The target is the S-Ena type endospore appendage from Aneurinibacillus aneurinilyticus.

Target sequence: MGCKDGMGFTCCPEKEFVQDKLCCDIRLTTTTATTVYILDSSIACAGLFASGMIKNCNTAVTDTLTVTFLRGTTTIRTITIPAGGCAAFTVSGFDTINVVAAAATPEAPAVGEICITPRYRIG

Starting binder sequence: DIEIYARLNMDFPGGPPSIKEFLVVARVKLRNYELLDKNGMLSKKQKKDFEILKRVYKKYKEEAQ

Predicted structure:
């Protein structure tokens, strides 16, 4: 509110990107790939990168969550998270994040958490 | 303007965005809220934030015309 030019932790904060934090609970009722993040291709250029964390809240050891970062149809990165596990990531060059549960039904859904902070340039 | 941006977790370190810049970021955020809502992954608070963003987006889109 006060000094617009001095906002944040410094008087001249760094400004190469927009920060768009998103956290949500993962809840999957099927083993079909589910998209949990998408950046419109008109702005998903080579400058997109994101950091974050994915947590697998399932209890059975074999109930993995597999997270795939995609650019179009090309796989950029794949992370498999065991039950009870957590993975931090820093990935660039993607436009889509998909999650697949090794086991999931409506009666026993796969559960987890994702927080992502994407950074991208506007224009 | 800052209160709306803070509520929606939209941070513009380079200073206040132009209407066009805001609309770009808002479209990305709306698309993701819609996706998560379809999958039942939005909390009650996030559903309210989704509705607020829709109203703000419509207002700013009208001003851009």
């Amino acid at each position: 509110m006060g000094c617009k030019d001095g906002m944040g932790f410094t008087c001249c904060p760094e400004k190469e990107f927009v920060q768009d934090k998103l956290c949500c609970d993962i809840r999957l009722t099927t083993t079909t790939a589910t998209t949990v993040y998408i950046l419109d291709s008109s702005i998903a250029c080579a400058g997109l990168f994101a950091s974050g964390m994915i947590k697998n809240c399932n209890t059975a050891v074999t109930d993995t969550l597999t997270v795939t970062f995609l650019r179009g149809t090309t796989t950029i990165r794949t992370i498999t998270i065991p039950a009870g596990g957590c993975a931090a990531f820093t990935v660039s060059g993607f436009d889509t994040i998909n999650v697949v549960a090794a086991a999931a039904t409506p009666e026993a859904p796969a559960v987890g958490e994702i927080c992502i902070t994407p950074r991208y340039r506007i224009g | 303007d800052i209160e709306i941006y803070a509520r929606l977790n939209m941070d513009f370190p380079g200073g206040p965005p132009s209407i066009k810049e805001f609309l770009v970021v808002a479209r990305v955020k709306l698309r993701n809220y819609e996706l998560l809502d379809k999958n039942g992954m939005l909390s009650k608070k996030q559903k309210k934030d989704f509705e607020i963003l829709k109203r703000v987006y419509k207002k700013y889109k009208e001003e851009a015309q």

Every structure here is computer-modelled, and every effect on binding is predicted from those models rather than measured.

Would swapping the starting design for the Tyr33Phe variant give us a better binder?

Prediction: No, it is a lateral change. Either ring, on the binder's second helix, only grazes target Leu22, so the hydroxyl appears dispensable. We keep the starting design.

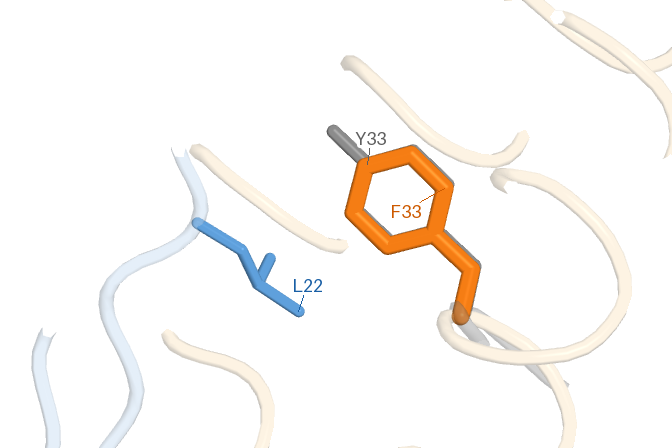
Tyr33Phe beside target Leu22, with the old side chain gray, the new one orange and target residues blue. Here and below, any dashes link polar atoms that lie close in one sampled model; the discussion ignores those that don't recur across predictions.

Could Val24Ile cost the binder some of its grip on the target?

Prediction: No, the grip stays about as before. Valine and isoleucine on the second helix both rest against target Ile43 and Ile122. The extra carbon finds no new partner, and Val24 stays.

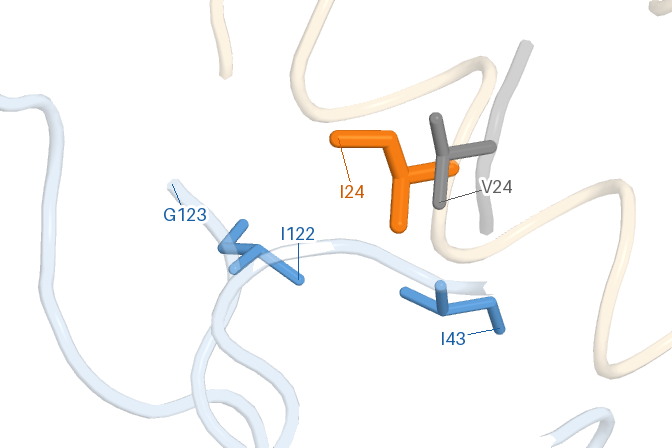
Val24Ile with target Ile43, Ile122 and Gly123.

Does Met10Phe make the binder stick better?

Prediction: Yes, it improves binding. In the loop after the first helix, methionine only brushes target Gln19, whereas phenylalanine lies against target Asp20, as binder Lys29 now does too. The broad, rigid ring probably covers this surface better. This becomes the best design so far.

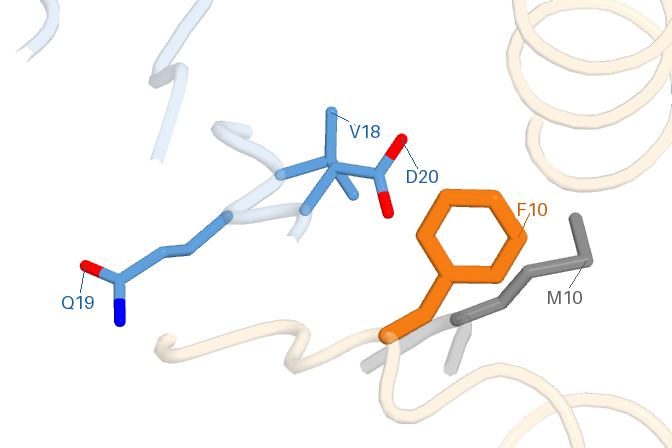
Met10Phe with target Val18, Gln19 and Asp20.

Does Phe12Leu/Val24Ser/Arg31Thr/Leu35Arg help or hurt?

Prediction: It hurts badly. Binder Leu12 keeps target Val18 but loses Ile122. Ser24 also loses target Ile122 and hardly reaches Ile43, while Thr31 nearly lets go of target Ile38, which Arg35 now touches. Thinner hydrophobic packing is a likely cause, though no mutation is isolated. We discard them all.

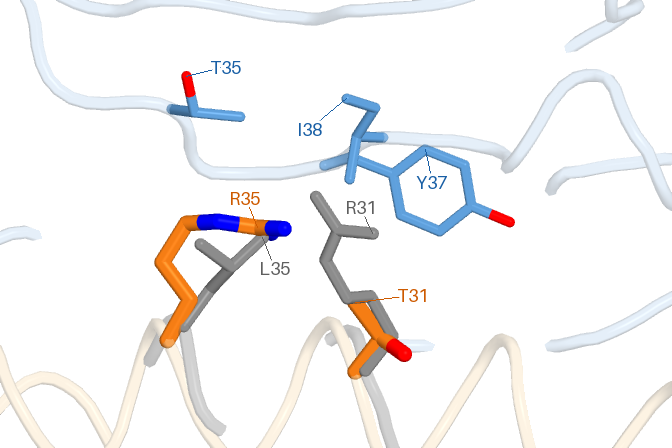
Leu35Arg and Arg31Thr with target Thr35, Tyr37 and Ile38.

Would trading the best design so far for Glu21Arg/Val25Ala/Lys29Gln/Asn32Glu be a step forward?

Prediction: No, it is a major setback. The model cannot place this binder reliably, so there are no new contacts to read. Previously, binder Glu21 and Val25 met target Ile122, Lys29 formed a salt bridge with target Asp20, and Asn32 hydrogen-bonded to the backbone of target Ile38. We cannot tell which change matters most, and keep none.

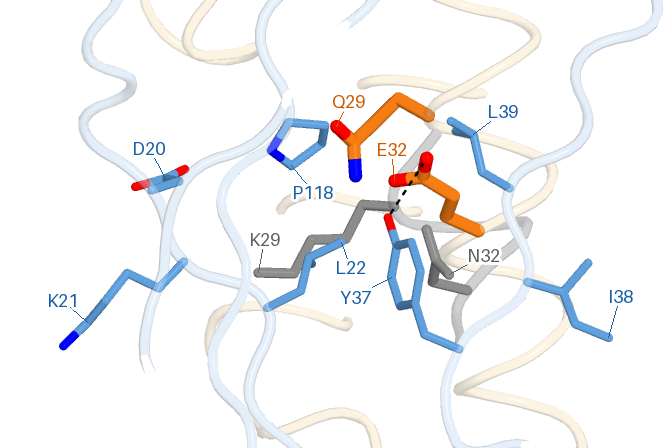
Asn32Glu and Lys29Gln with target Asp20, Lys21, Tyr37 and Ile38.

Could Asp11Ser/Pro13Asp/Val25Ala/Asn39Gln loosen the binder's hold?

Prediction: No, the hold tightens. Binder Pro13 only skimmed target Phe17, but Asp13, with the backbone NH that proline lacks, bonds to that residue's backbone and forms a salt bridge with target Arg119. Gln39 reaches the backbone of target Thr35, Ser11 preserves the backbone bond to target Gln19, and Ala25 keeps target Val18 while giving up Ile122. Binder Met41 also gains a backbone bond to target Asp25. The added polar contacts plausibly share the credit, and the whole set is carried forward.

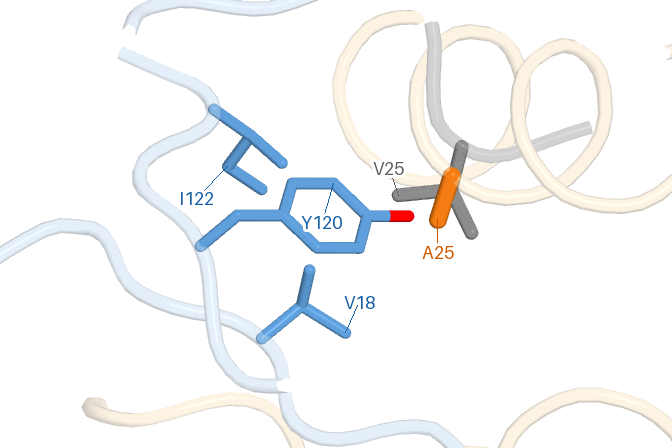
Val25Ala with target Val18, Tyr120 and Ile122.

What is your view: does Phe10Met/Val24Gln/Arg31Lys/Leu42Ala improve binding?

Prediction: No, it makes binding worse. Binder Met10 gives up the ring's fit against target Val18 and Asp20, reversing an earlier gain. Gln24 trades packing against target Ile43 for backbone hydrogen bonds, Lys31 retains the salt bridge to target Asp40, and position 42 has no lasting contact either way. Binder Met41 also loses target Asp25. Lost packing may outweigh the new bonds, and we keep the previous design.

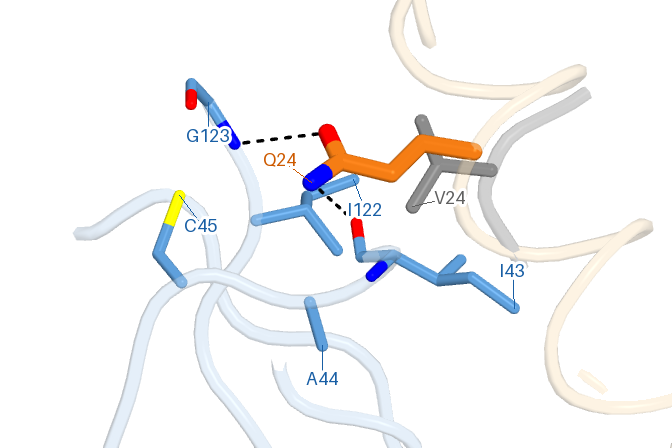
Val24Gln with target Ile43, Ala44, Ile122 and Gly123.

Is Gln46Glu a help or a hindrance?

Prediction: Neither. On the third helix, glutamine hydrogen-bonds to the backbone of target Cys23, while glutamate simply leans against that residue. The bond seems to contribute little here, and Gln46 stays.

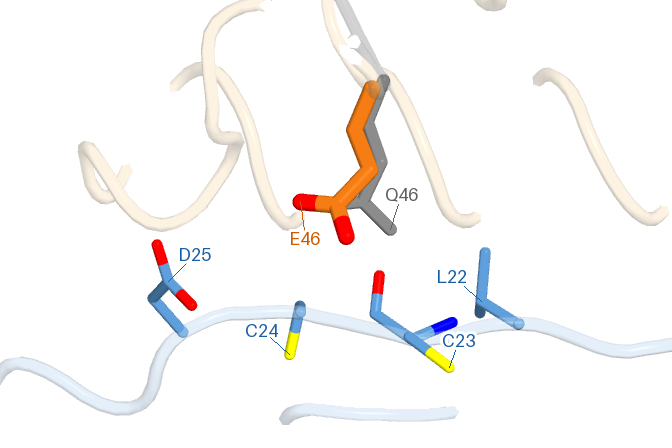
Gln46Glu with target Leu22, Cys23, Cys24 and Asp25.

Would we gain by switching to Leu42Lys?

Prediction: No, it is a sideways move. This loop leucine has no persistent partner. Lysine makes a backbone hydrogen bond to target Asp25 and touches target Arg27, but that brings positive charges together, and binder Tyr33 and Leu35 lose some packing. Gains and losses may cancel, so we retain Leu42.

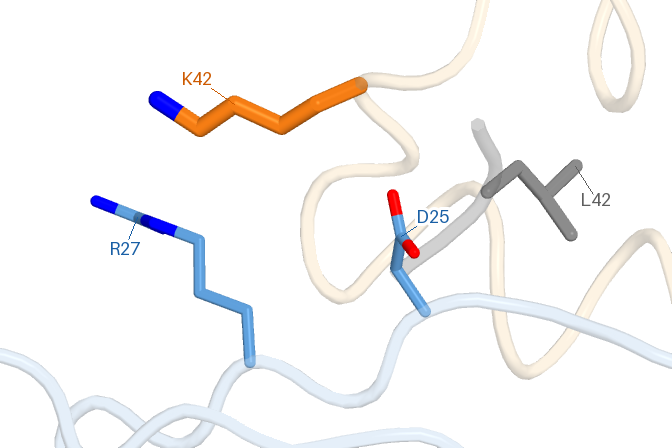
Leu42Lys with target Asp25 and Arg27, the old binder laid onto the new pose.

Could Asn32Asp weaken the grip?

Prediction: Yes, the grip loosens drastically, and no trustworthy bound arrangement emerges. Binder Asn32 sits among target Leu22, Tyr37 and Ile38, hydrogen-bonding to the Ile38 backbone. Aspartate has nearly the same shape, but lacks the amide donor and would put charge in largely hydrophobic surroundings. The same chemistry may explain the earlier setback involving Asn32Glu. Asn32 stays.

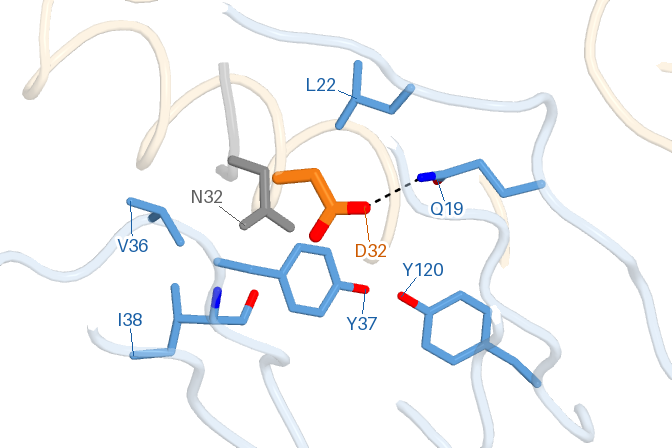
Asn32Asp with target Leu22, Val36, Tyr37 and Ile38.

Do you expect Gly15Arg/Pro16Lys/Ser43Thr/Gln46Asn to make the binder stick better?

Prediction: Yes, it improves binding greatly. Where glycine had no regular partner, binder Arg15 forms a salt bridge with target Glu16. Lys16 stays unengaged, Thr43 grazes target Asp25 as serine did, and Asn46 preserves the bond to the backbone of target Cys23. The salt bridge is the visible gain, but binder Asp13 loses target Phe17, and the contacts do not fully explain so large an effect. This is now the best design so far.

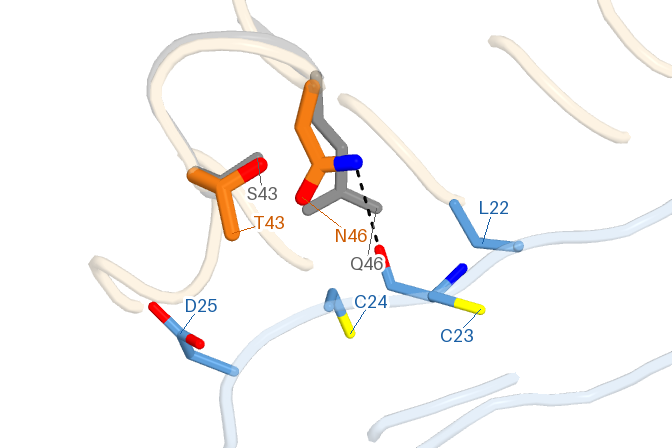
Gln46Asn and Ser43Thr with target Leu22, Cys23, Cys24 and Asp25.

Will Phe10Met/Glu21Trp/Val28Ile/Tyr33Trp help or hurt?

Prediction: It hurts a great deal. Binder Trp21 removes a charge repulsion with target Glu16 and reaches target Phe17, while Ile28 keeps valine's partners. However, Met10 again sheds the ring's packing, Trp33 leaves target Leu22, Phe12 loses target Ile122, and the Arg15 salt bridge disappears. The added bulk may disturb neighbouring contacts. Nothing is carried forward.

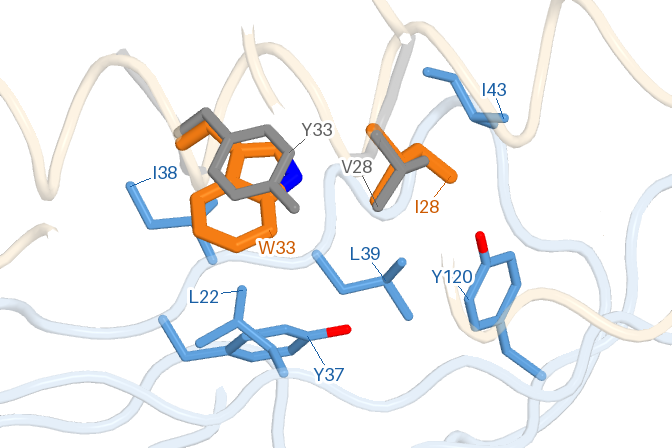
Val28Ile and Tyr33Trp with target Leu22, Leu39, Ile43 and Tyr120.

Would replacing the best design so far with Met41Leu be an upgrade?

Prediction: No, it is a setback. From the loop after the second helix, methionine stretches across target Asp25, Ile26, Arg27 and Val36. Leucine preserves the backbone bond to Asp25 but nestles only against Arg27. Its shorter, branched side chain probably cannot reach as far, so Met41 stays.

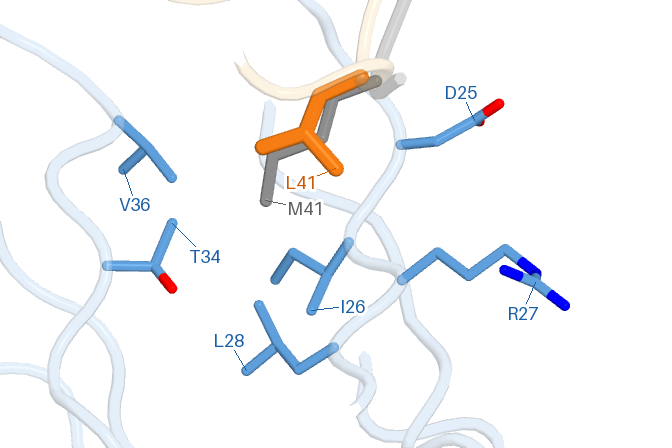
Met41Leu with target Asp25, Ile26, Arg27 and Val36.

Could Leu8Val/Val24Ile/Leu35Ile/Met41Arg cost us some grip?

Prediction: Yes, the grip loosens sharply. Binder Arg41 still meets target Asp25 and Val36 but abandons Ile26 and Arg27. Ile35 shifts from target Thr35 and Val36 to Ile38, and binder Leu36 loses Val36 too. With contacts at positions 8 and 24 unchanged, suspicion falls on positions 35 and 41. We set this design aside.

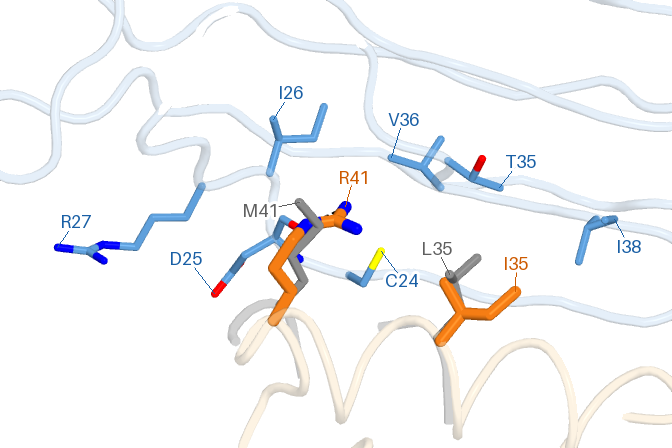
Met41Arg and Leu35Ile with target Ile26, Arg27, Thr35, Val36 and Ile38.

Would you say Asn9Gly/Ser11Arg/Val28Ile/Thr43Ser strengthens binding?

Prediction: No, it weakens it. Binder Gly9 exchanges packing against target Lys21 for a backbone bond, and Asp13 regains its bond to target Phe17. Arg11 and Ser43 keep their predecessors' contacts, as does Ile28 with target Leu39, Ile43 and Tyr120. The contacts offer no clear explanation, and the mutations are dropped.

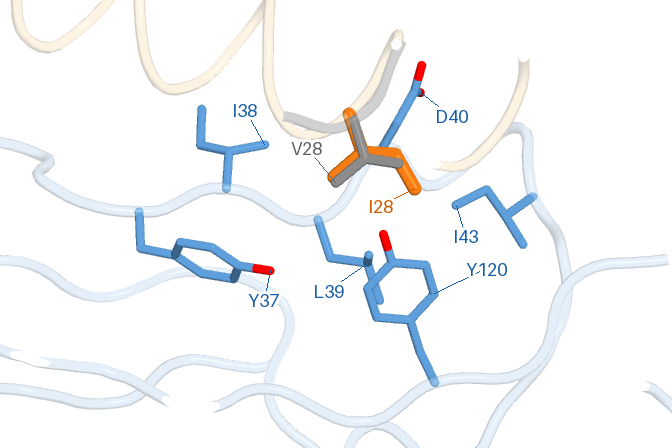
Val28Ile with target Leu39, Ile43 and Tyr120.

Does Arg31Thr/Leu35Met/Leu36His/Gln39Arg work for or against the binder?

Prediction: Against it. Binder Thr31 loses the salt bridge to target Asp40 and most contact with Ile38. His36 swaps packing against target Val36 for a bond to its backbone, and Phe12 loses target Ile122. Met35 and Arg39 add contacts with target Tyr37 and Thr34 respectively, apparently too little to compensate. We keep none of these.

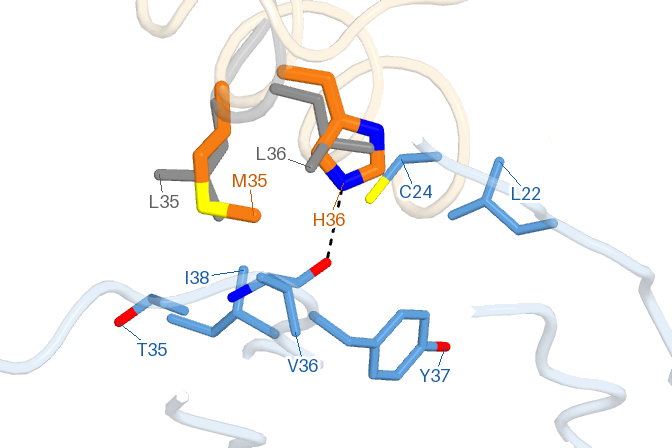
Leu35Met and Leu36His with target Leu22, Cys24, Thr35, Val36 and Tyr37.

Would adopting Ala25Glu give us a stronger binder?

Prediction: No, it is a severe setback. Alanine on the second helix sits against target Val18. Glutamate keeps that contact and hydrogen-bonds to target Tyr120, but presses its negative charge close to target Asp20. Repulsion probably dominates at a site that accommodates uncharged valine or alanine. Ala25 stays.

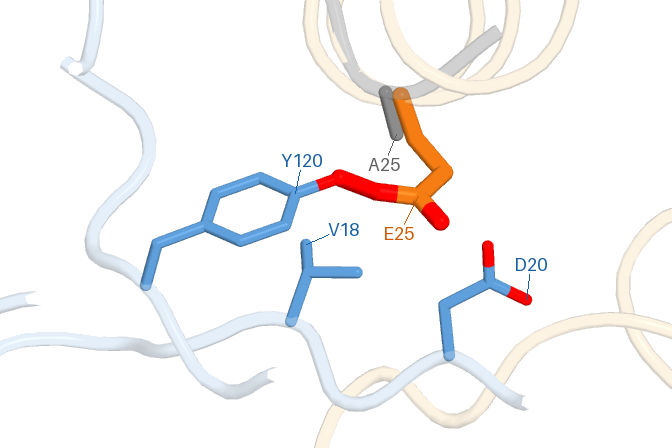
Ala25Glu with target Val18, Asp20 and Tyr120.

The best design overall carries Met10Phe/Asp11Ser/Pro13Asp/Gly15Arg/Pro16Lys/Val25Ala/Asn39Gln/Ser43Thr/Gln46Asn. It is predicted to bind far better than the start, with a confidently modelled interface.

Final binder sequence: DIEIYARLNFSFDGRKPSIKEFLVAARVKLRNYELLDKQGMLTKKNKKDFEILKRVYKKYKEEAQ

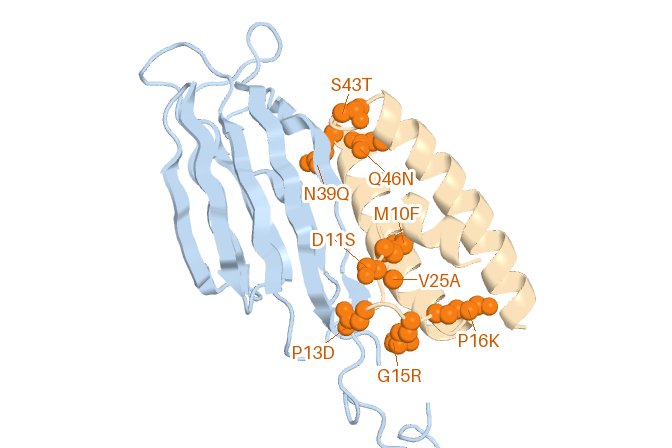
The whole final complex, with the target pale blue, the binder pale orange and side chains that differ from the start as orange spheres.

So what does this target want from a binder? Single mutations give the clearest guidance. The predictions favor an aromatic ring at binder position 10 against target Val18 and Asp20, a small uncharged residue at 25, a neutral amide at 32 bonding to the backbone of target Ile38, and a long, flexible methionine at 41.

With less certainty, they favor hydrophobic binder residues at 12, 24 and 28 for the patch containing target Ile43 and Ile122, and leucines at 35 and 36 over target Val36. Around these, they favor complementary charges: binder Asp13, Arg15, Lys29 and Arg31 facing target Arg119, Glu16, Asp20 and Asp40 respectively. Binder positions 33, 42 and 46 tolerate some variation.

The predictions disfavor acidic side chains at binder positions 25 and 32, a shorter side chain at 41, and designs that give up hydrophobic packing, even where new hydrogen bonds appear.